The target is the bacterial protein CcdB: MSKRVLVVDDSNLMRHCIVSCLAEAGHSVVGKARDGGEAVALYRELLPDVVTMDVTMRGKDGIAAAREILDFDPGASIVFYTLIEGPGIAKQLKEIPMLNVIRKGDEQELLRALEAKA

The starting design is a 94-residue helical minibinder: GNDAKKMVKKIKDVDVDDAKAMKKLLKELKNFFKKEGNGFQYEILKFAEKRLTKNEEALKIFFTSMKGFIKKKEKAGEKDLEKVFREGIIEVFR

Structure prediction before any mutation:
Amino acid sequence: MSKRVLVVDDSNLMRHCIVSCLAEAGHSVVGKARDGGEAVALYRELLPDVVTMDVTMRGKDGIAAAREILDFDPGASIVFYTLIEGPGIAKQLKEIPMLNVIRKGDEQELLRALEAKA
Amino acid sequence: GNDAKKMVKKIKDVDVDDAKAMKKLLKELKNFFKKEGNGFQYEILKFAEKRLTKNEEALKIFFTSMKGFIKKKEKAGEKDLEKVFREGIIEVFR
């Protein structure tokens, strides 16, 4: 089933790879954001079916953006797609019980998580 | 080692307007990390090869970013070329 996806990542290269992956799988990328502030604004405008969200970004990070989106829309579907390098990042992510976190490069798990969301 | 030195030279020398050369080198980078047993960078490069070889602009961005990262580390005096590779792959996808 085709999903309307908002892609959020500070990396131009990573956004390209995610968009390519989603298009191949038959999903529609309806918006792209480079930081958490853009992500929140575009979520409100586009009301996507699911958000793919990087955690570490300049300005408002992905965790902060996810909290704002969920405050606005408690039914929002958010899949974190991020690099987990070192124990600090991993520990921080484990402390947020609502996170569905997929490691960058793990495309099969990204698609399964995204497609499982209503 | 000697293989890492050769790979750094190839990255520094690759013409970012030559898509065929860049595709070949990306495959060589992937195979380098496969041989080293570094699963994390290998998986990233396998994914990158899949997504970047169909888009010349994305390939150019990848190698331009890698060249810049290597130059930065050389200016800082870094001598561990495998470390430069590991960090570069992460940095360009960060």

The binder sits against a target helix bearing L13, M14, H16, C17, S20, C21 and E24, and reaches the neighboring target residues L83, E85, K104, G105 and E107. The site thus mixes hydrophobic side chains with polar and charged ones. All structures and outcomes here are computed from models of the interface, and none is measured. Each design is made from the best one so far, called the parent.

The first design carries the replacement F40D in binder helix 3, and its predicted binding resembles the parent's. F40 rests against the target's L83, whereas aspartate forms a salt bridge with the target's R103. One interaction may compensate for the other. The parent stays.

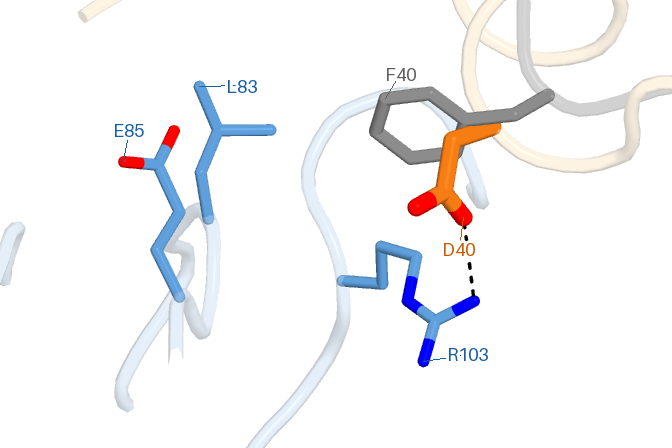
F40D, with the old side chain in gray, the new one in orange, and target residues L83, E85 and R103 in blue. The close-ups each come from a single predicted structure, whose polar contacts are dashed; the text counts only contacts that most of the models share.

For V92W, in binder helix 5, the computed verdict is worse binding. Tryptophan keeps valine's contact with the target's L13 and adds a backbone hydrogen bond to its S11, but the binder's L52 loses touch with L13. The large ring may disturb the packing around that leucine.

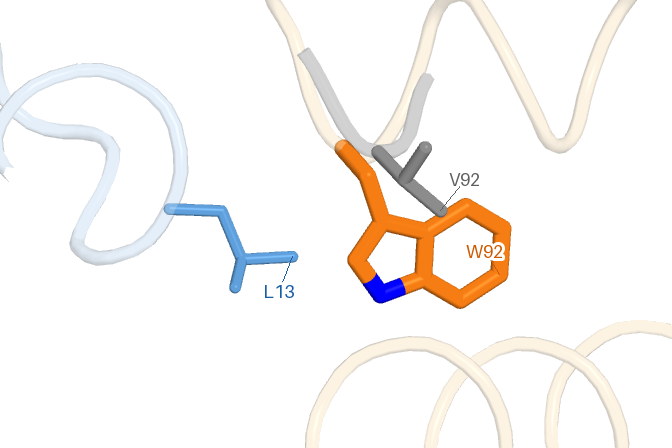
V92W beside target residue L13.

Predicted engagement of the target is about unchanged by F40T. Threonine only grazes the target's L83 and R103. Since two small, polar residues can each stand in for phenylalanine, the ring's contact with L83 seems to contribute little in this parent.

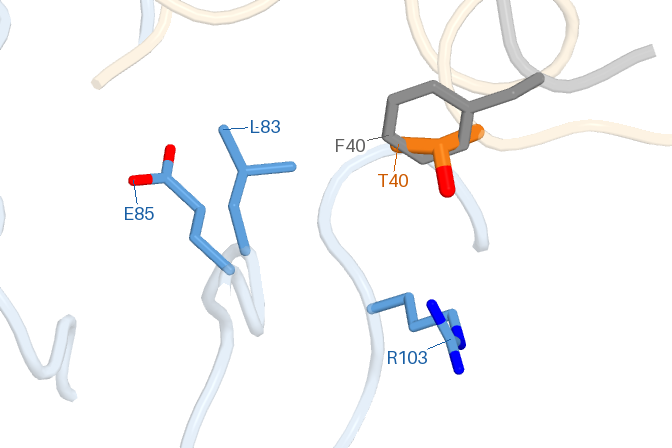
F40T with target residues L83, E85 and R103.

With F93S in place, predicted binding falls sharply. F93, in binder helix 5, lies against the target's L13 and M14 and makes a backbone hydrogen bond to its K104. The serine design cannot be placed reliably on the target, which suggests that a small hydroxyl side chain is a poor substitute on this hydrophobic patch.

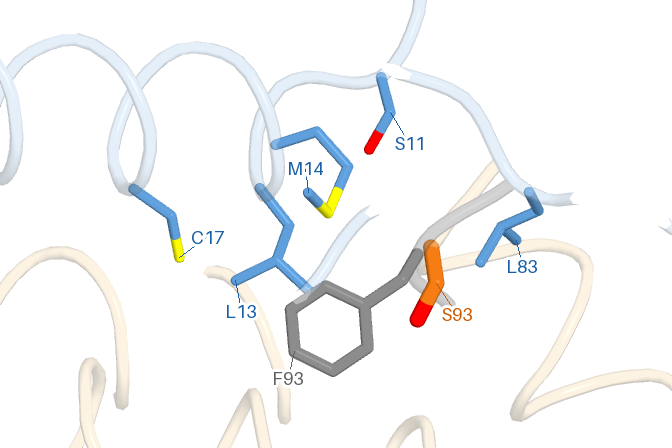
F93S with target residues S11, L13, M14, C17 and L83.

Modelled binding by the L52R design trails the parent's. L52, in binder helix 3, touches the target's L13, and with arginine the binder's position becomes uncertain. A charge beside that greasy side chain is a plausible cause.

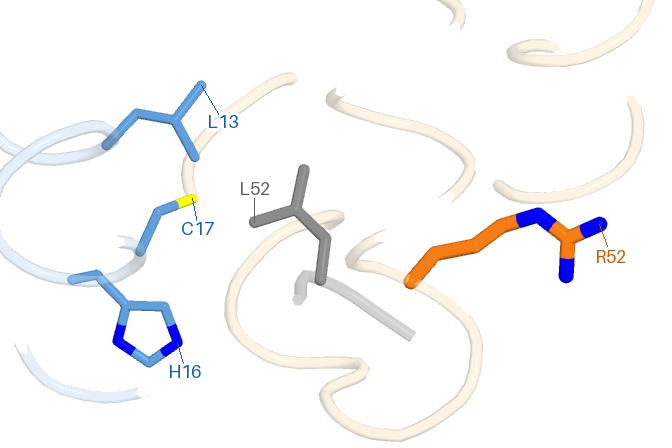
L52R with target residues L13, H16 and C17.

The verdict on R51E, also in helix 3, is roughly steady predicted binding. Arginine lies across the target's C17, S20 and C21 and forms salt bridges with its E24 and E107. Glutamate keeps only a contact with E107, placing like charges together, and the binder's K50 loses its own bridge to E107. The binder's E57 gains a contact with the target's H16, but the contacts don't explain why so much loss costs so little. The parent keeps R51.

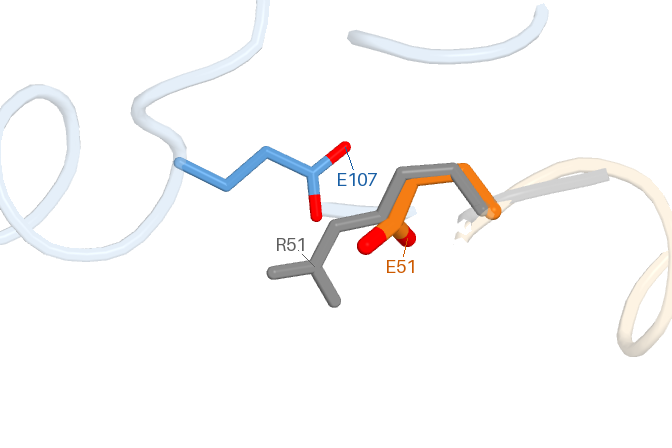
R51E near target residue E107, with the old binder laid onto the new pose.

Predicted engagement intensifies greatly with A58L, in binder helix 4. Alanine and leucine both touch the target's H16, but the longer side chain probably covers more of the histidine ring. That apparently outweighs the contacts lost by the binder's F47, K50 and L52, with the target's M14, E107 and L13 respectively. This design becomes the parent.

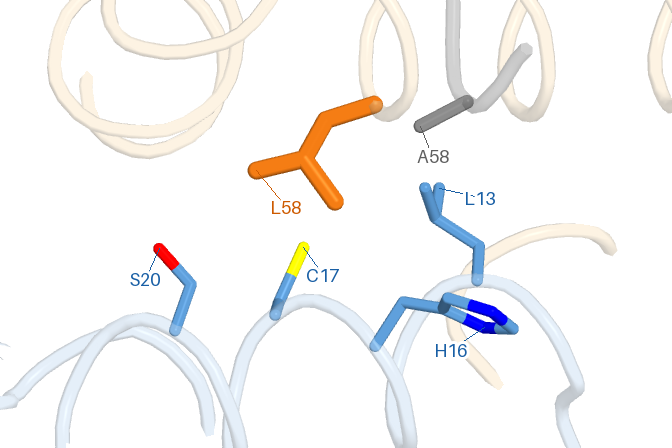
A58L with target residues L13, H16, C17 and S20.

With I90W in binder helix 5, computed binding falls. Isoleucine only brushes the target's L83 and E85, while tryptophan presses against both, and the binder's I44 and F47 gain hydrophobic contacts. However, the binder's R51 loses a hydrogen bond to the target's S20, and its I61 leaves the target's H16. Bulk at one edge may shift the binder away from the other.

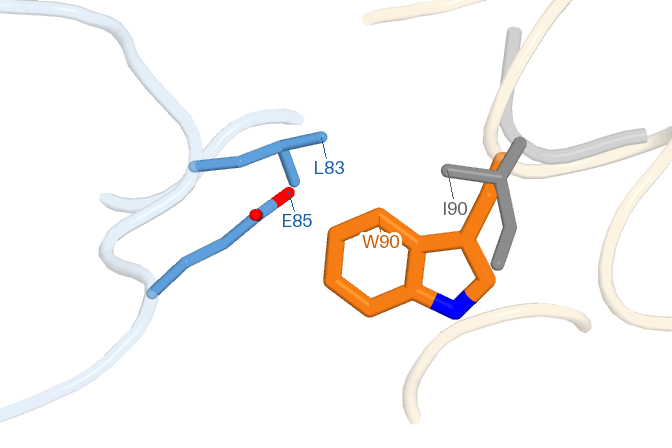
I90W with target residues L83 and E85.

Predicted binding by the F62M design lags far behind the parent's. At this helix 4 position, both side chains touch the target's L13, and the binder's F47 even regains the target's M14. A flexible methionine may support this parent's packing less well than a rigid ring, though the contacts alone don't account for the drop.

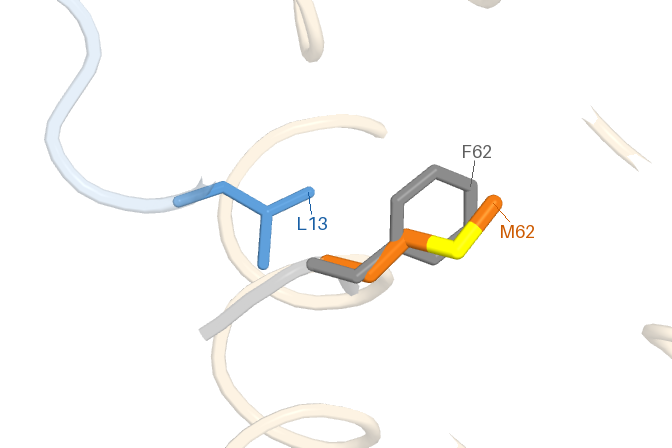
F62M beside target residue L13.

For E36N, in binder helix 2, the predicted verdict is weaker binding. Neither residue has a stable contact with the target, so the effect is presumably indirect. The binder's F40, I44 and F47 gain contacts, while its R51, I61 and R94 lose interactions with the target's S20, H16 and E85 respectively.

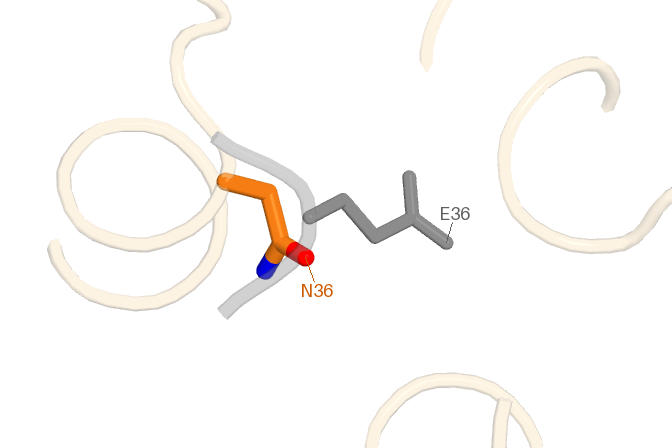
E36N, with no target residue close enough to draw.

Modelled engagement strengthens with F47A, in binder helix 3. Phenylalanine touches the target's C17, G105 and E107, and alanine keeps only G105. In exchange, the binder's F40, I44 and R51 pick up contacts with the target's I84, L83 and E107 respectively. Removing the ring may let the whole helix settle more snugly. The new parent carries F47A and A58L.

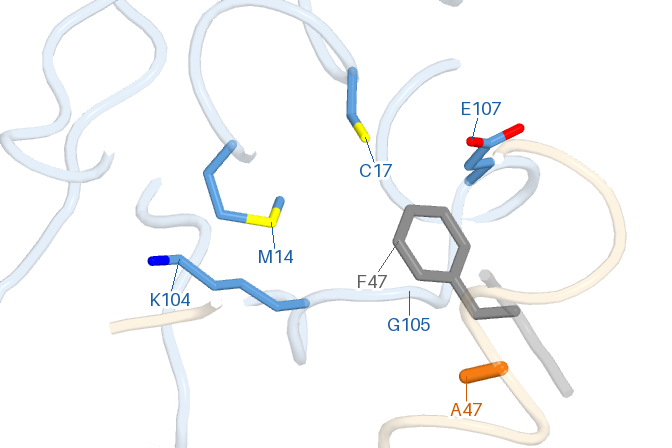
F47A with target residues M14, C17, K104, G105 and E107.

With G39K, A48F, F62M and F85L together, predicted binding rises. In binder helix 3, A48 has no lasting contact with the target, but F48 reaches its M14, C17, K104 and G105. Binder position 62 still touches the target's L13, while positions 39 and 85 make no steady contact before or after. The binder's F93 gives up M14, and its R94 switches salt bridges from the target's E85 to D10.

The new ring is a tempting explanation, but no single replacement can take the credit. F62M, very costly alone in an earlier parent, is accommodated in this setting. All four are carried forward.

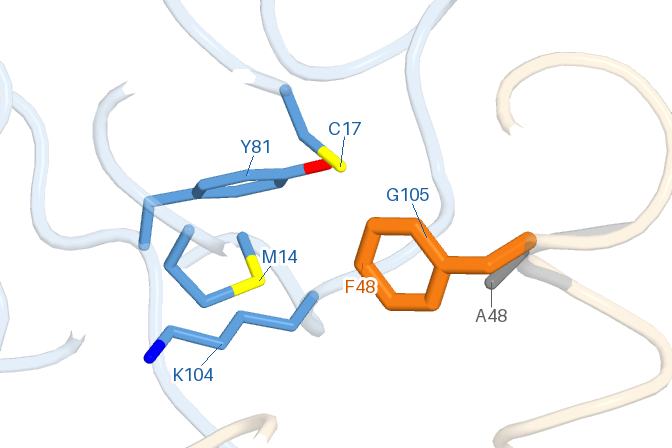
A48F with target residues M14, C17, Y81, K104 and G105.

Computed binding by the M62I design falls far short of the new parent's. Methionine rests on the target's L13, while isoleucine leaves the complex without a dependable arrangement. Being hydrophobic is evidently not enough here, and branching next to the backbone may fit poorly.

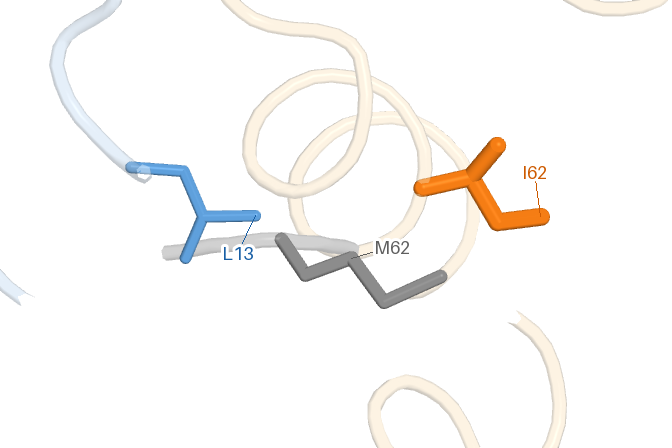
M62I beside target residue L13, with the variant laid onto the parent's pose.

The computed verdict on E91D, in binder helix 5, is little change in binding. Glutamate forms a salt bridge with the target's R58, which the shorter aspartate does not maintain. That bridge seems dispensable, as charge pairs exposed to water often are. The parent keeps E91.

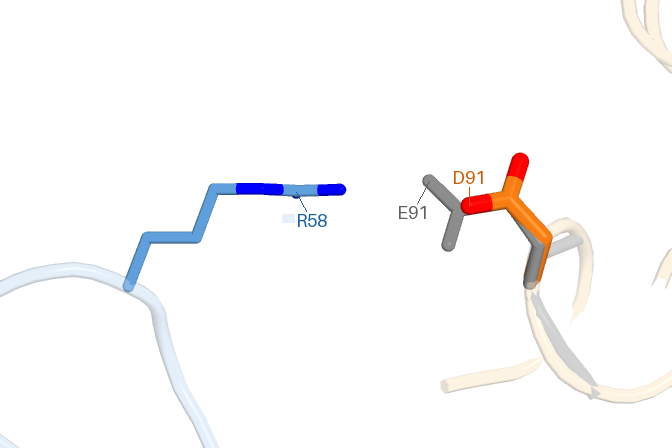
E91D with target residue R58.

Predicted engagement wanes steeply with R94I, at the binder's C-terminus. Arginine, despite lying near the target's positive R58, forms a salt bridge with its D10 and a backbone hydrogen bond to its K104. The isoleucine design has no trustworthy placement, perhaps in part because it cannot pair with D10.

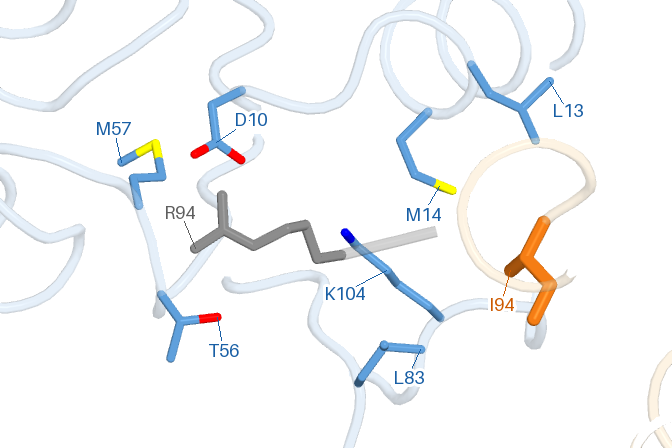
R94I laid onto the parent's pose, with target residues D10, L13, M14, T56, M57, L83 and K104.

With R51H, L52Y, N55D and E91A in place, modelled binding drops sharply. In the parent, R51 bridges to the target's E24 and E107, and E91 to its R58, while L52 and N55 only skim the target helix. The new design's position is too uncertain to read contacts from. Earlier replacements at 51 and 91 were tolerated and one at 52 was not, but the cause here cannot be isolated.

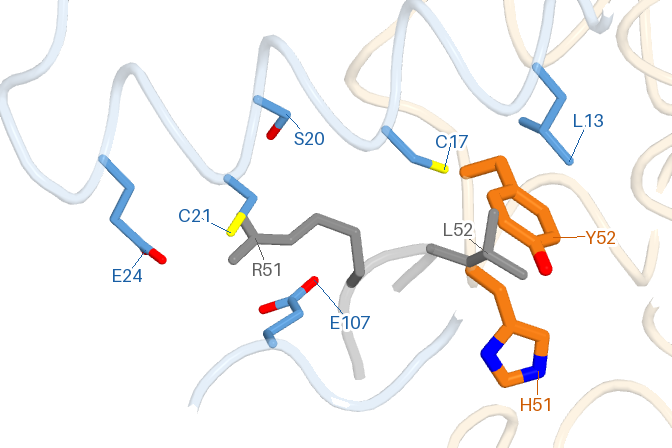
R51H and L52Y laid onto the parent's pose, with target residues L13, C17, S20, C21, E24 and E107.

Predicted binding by the R94L design trails the parent's. Leucine settles against the target's T56 and L83 but gives up arginine's links to D10 and K104. It is less damaging than isoleucine, possibly because of its shape, yet neither hydrophobic residue seems to make up for those polar interactions.

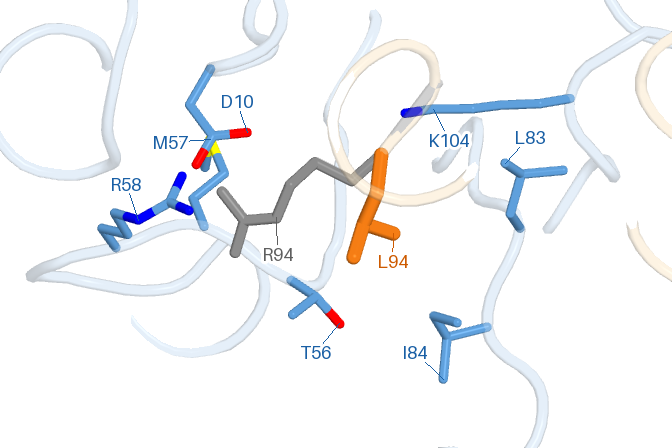
R94L with target residues D10, T56, M57, R58, L83, I84 and K104.

For F48W, L58I, E91N and F93H together, the predicted verdict is much worse binding. W48 keeps the phenylalanine's partners and adds the target's Y81, and I58 still meets the target's H16 and C17. H93 trades the target's L83 for M14, while binder positions 91 and 94 lose their salt bridges. A more polar ring at 93 or the lost bridge to D10 could be responsible, as could a poorer fit at 48 or 58.

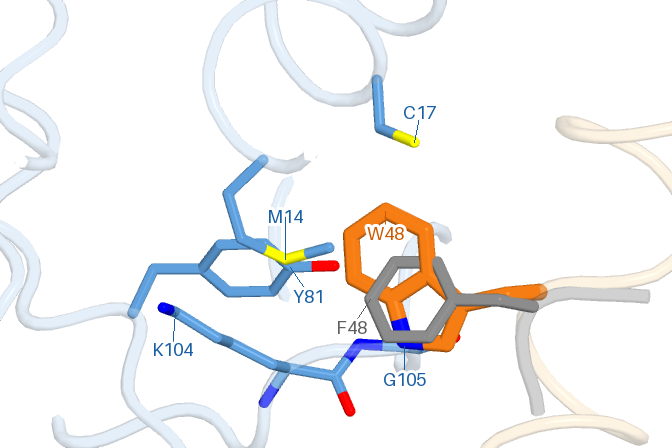
F48W with target residues M14, C17, Y81, K104 and G105.

Computed engagement weakens greatly with F48D, I61V, F93L and R94Q. These remove both rings from the area around the target's L13 and M14, shorten a side chain touching its L13 and H16, and take away the charge that pairs with its D10. No reliable complex emerges. Burying aspartate at 48 is probably costly, though the four effects cannot be separated.

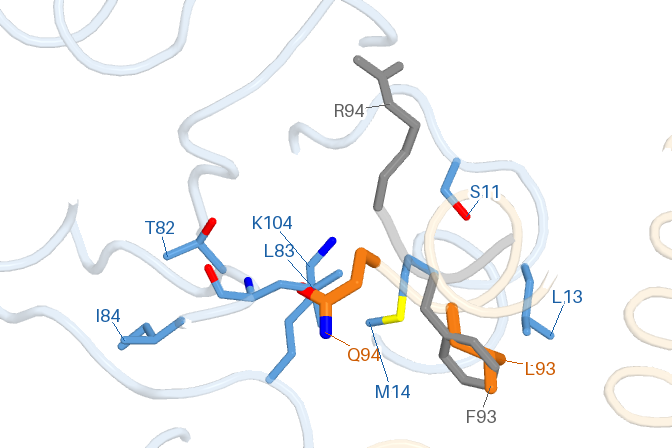
R94Q and F93L laid onto the parent's pose, with target residues S11, L13, M14, T82, L83, I84 and K104.

The best design overall carries G39K, F47A, A48F, A58L, F62M and F85L. Its interface is modelled with confidence, and its predicted binding is far better than that of the start.

Its sequence is: GNDAKKMVKKIKDVDVDDAKAMKKLLKELKNFFKKEGNKFQYEILKAFEKRLTKNEELLKIMFTSMKGFIKKKEKAGEKDLEKVLREGIIEVFR

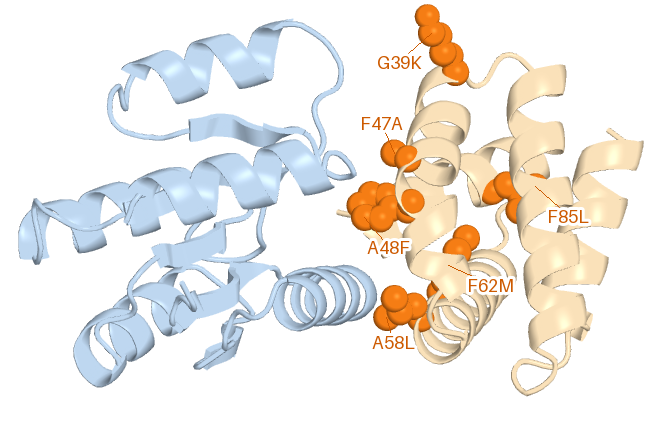
The final complex, with the target in pale blue, the binder in pale orange, and side chains that differ from the start as orange spheres.

Against this target, the predictions favor well-fitted hydrophobic cover over its L13, M14, H16 and C17. The clearest gains in the binder come from leucine at 58, against H16, and from a small residue at 47, facing the target's G105. Phenylalanine is favored at 93, and phenylalanine at 48 belongs to the best combination, although it is never tested alone. Position 62 depends on its surroundings, with phenylalanine preferred over methionine in one parent and methionine over isoleucine in another.

Among the binder's charged residues, the predictions most clearly favor arginine at 94, within reach of the target's D10. The salt bridges from 51 and 91 appear more negotiable, as does the ring at 40. The changes to avoid are serine at 93, arginine at 52, isoleucine at 62, asparagine at 36, aliphatic residues at 94, and tryptophan at 90 or 92, where added contacts come with weaker predicted binding.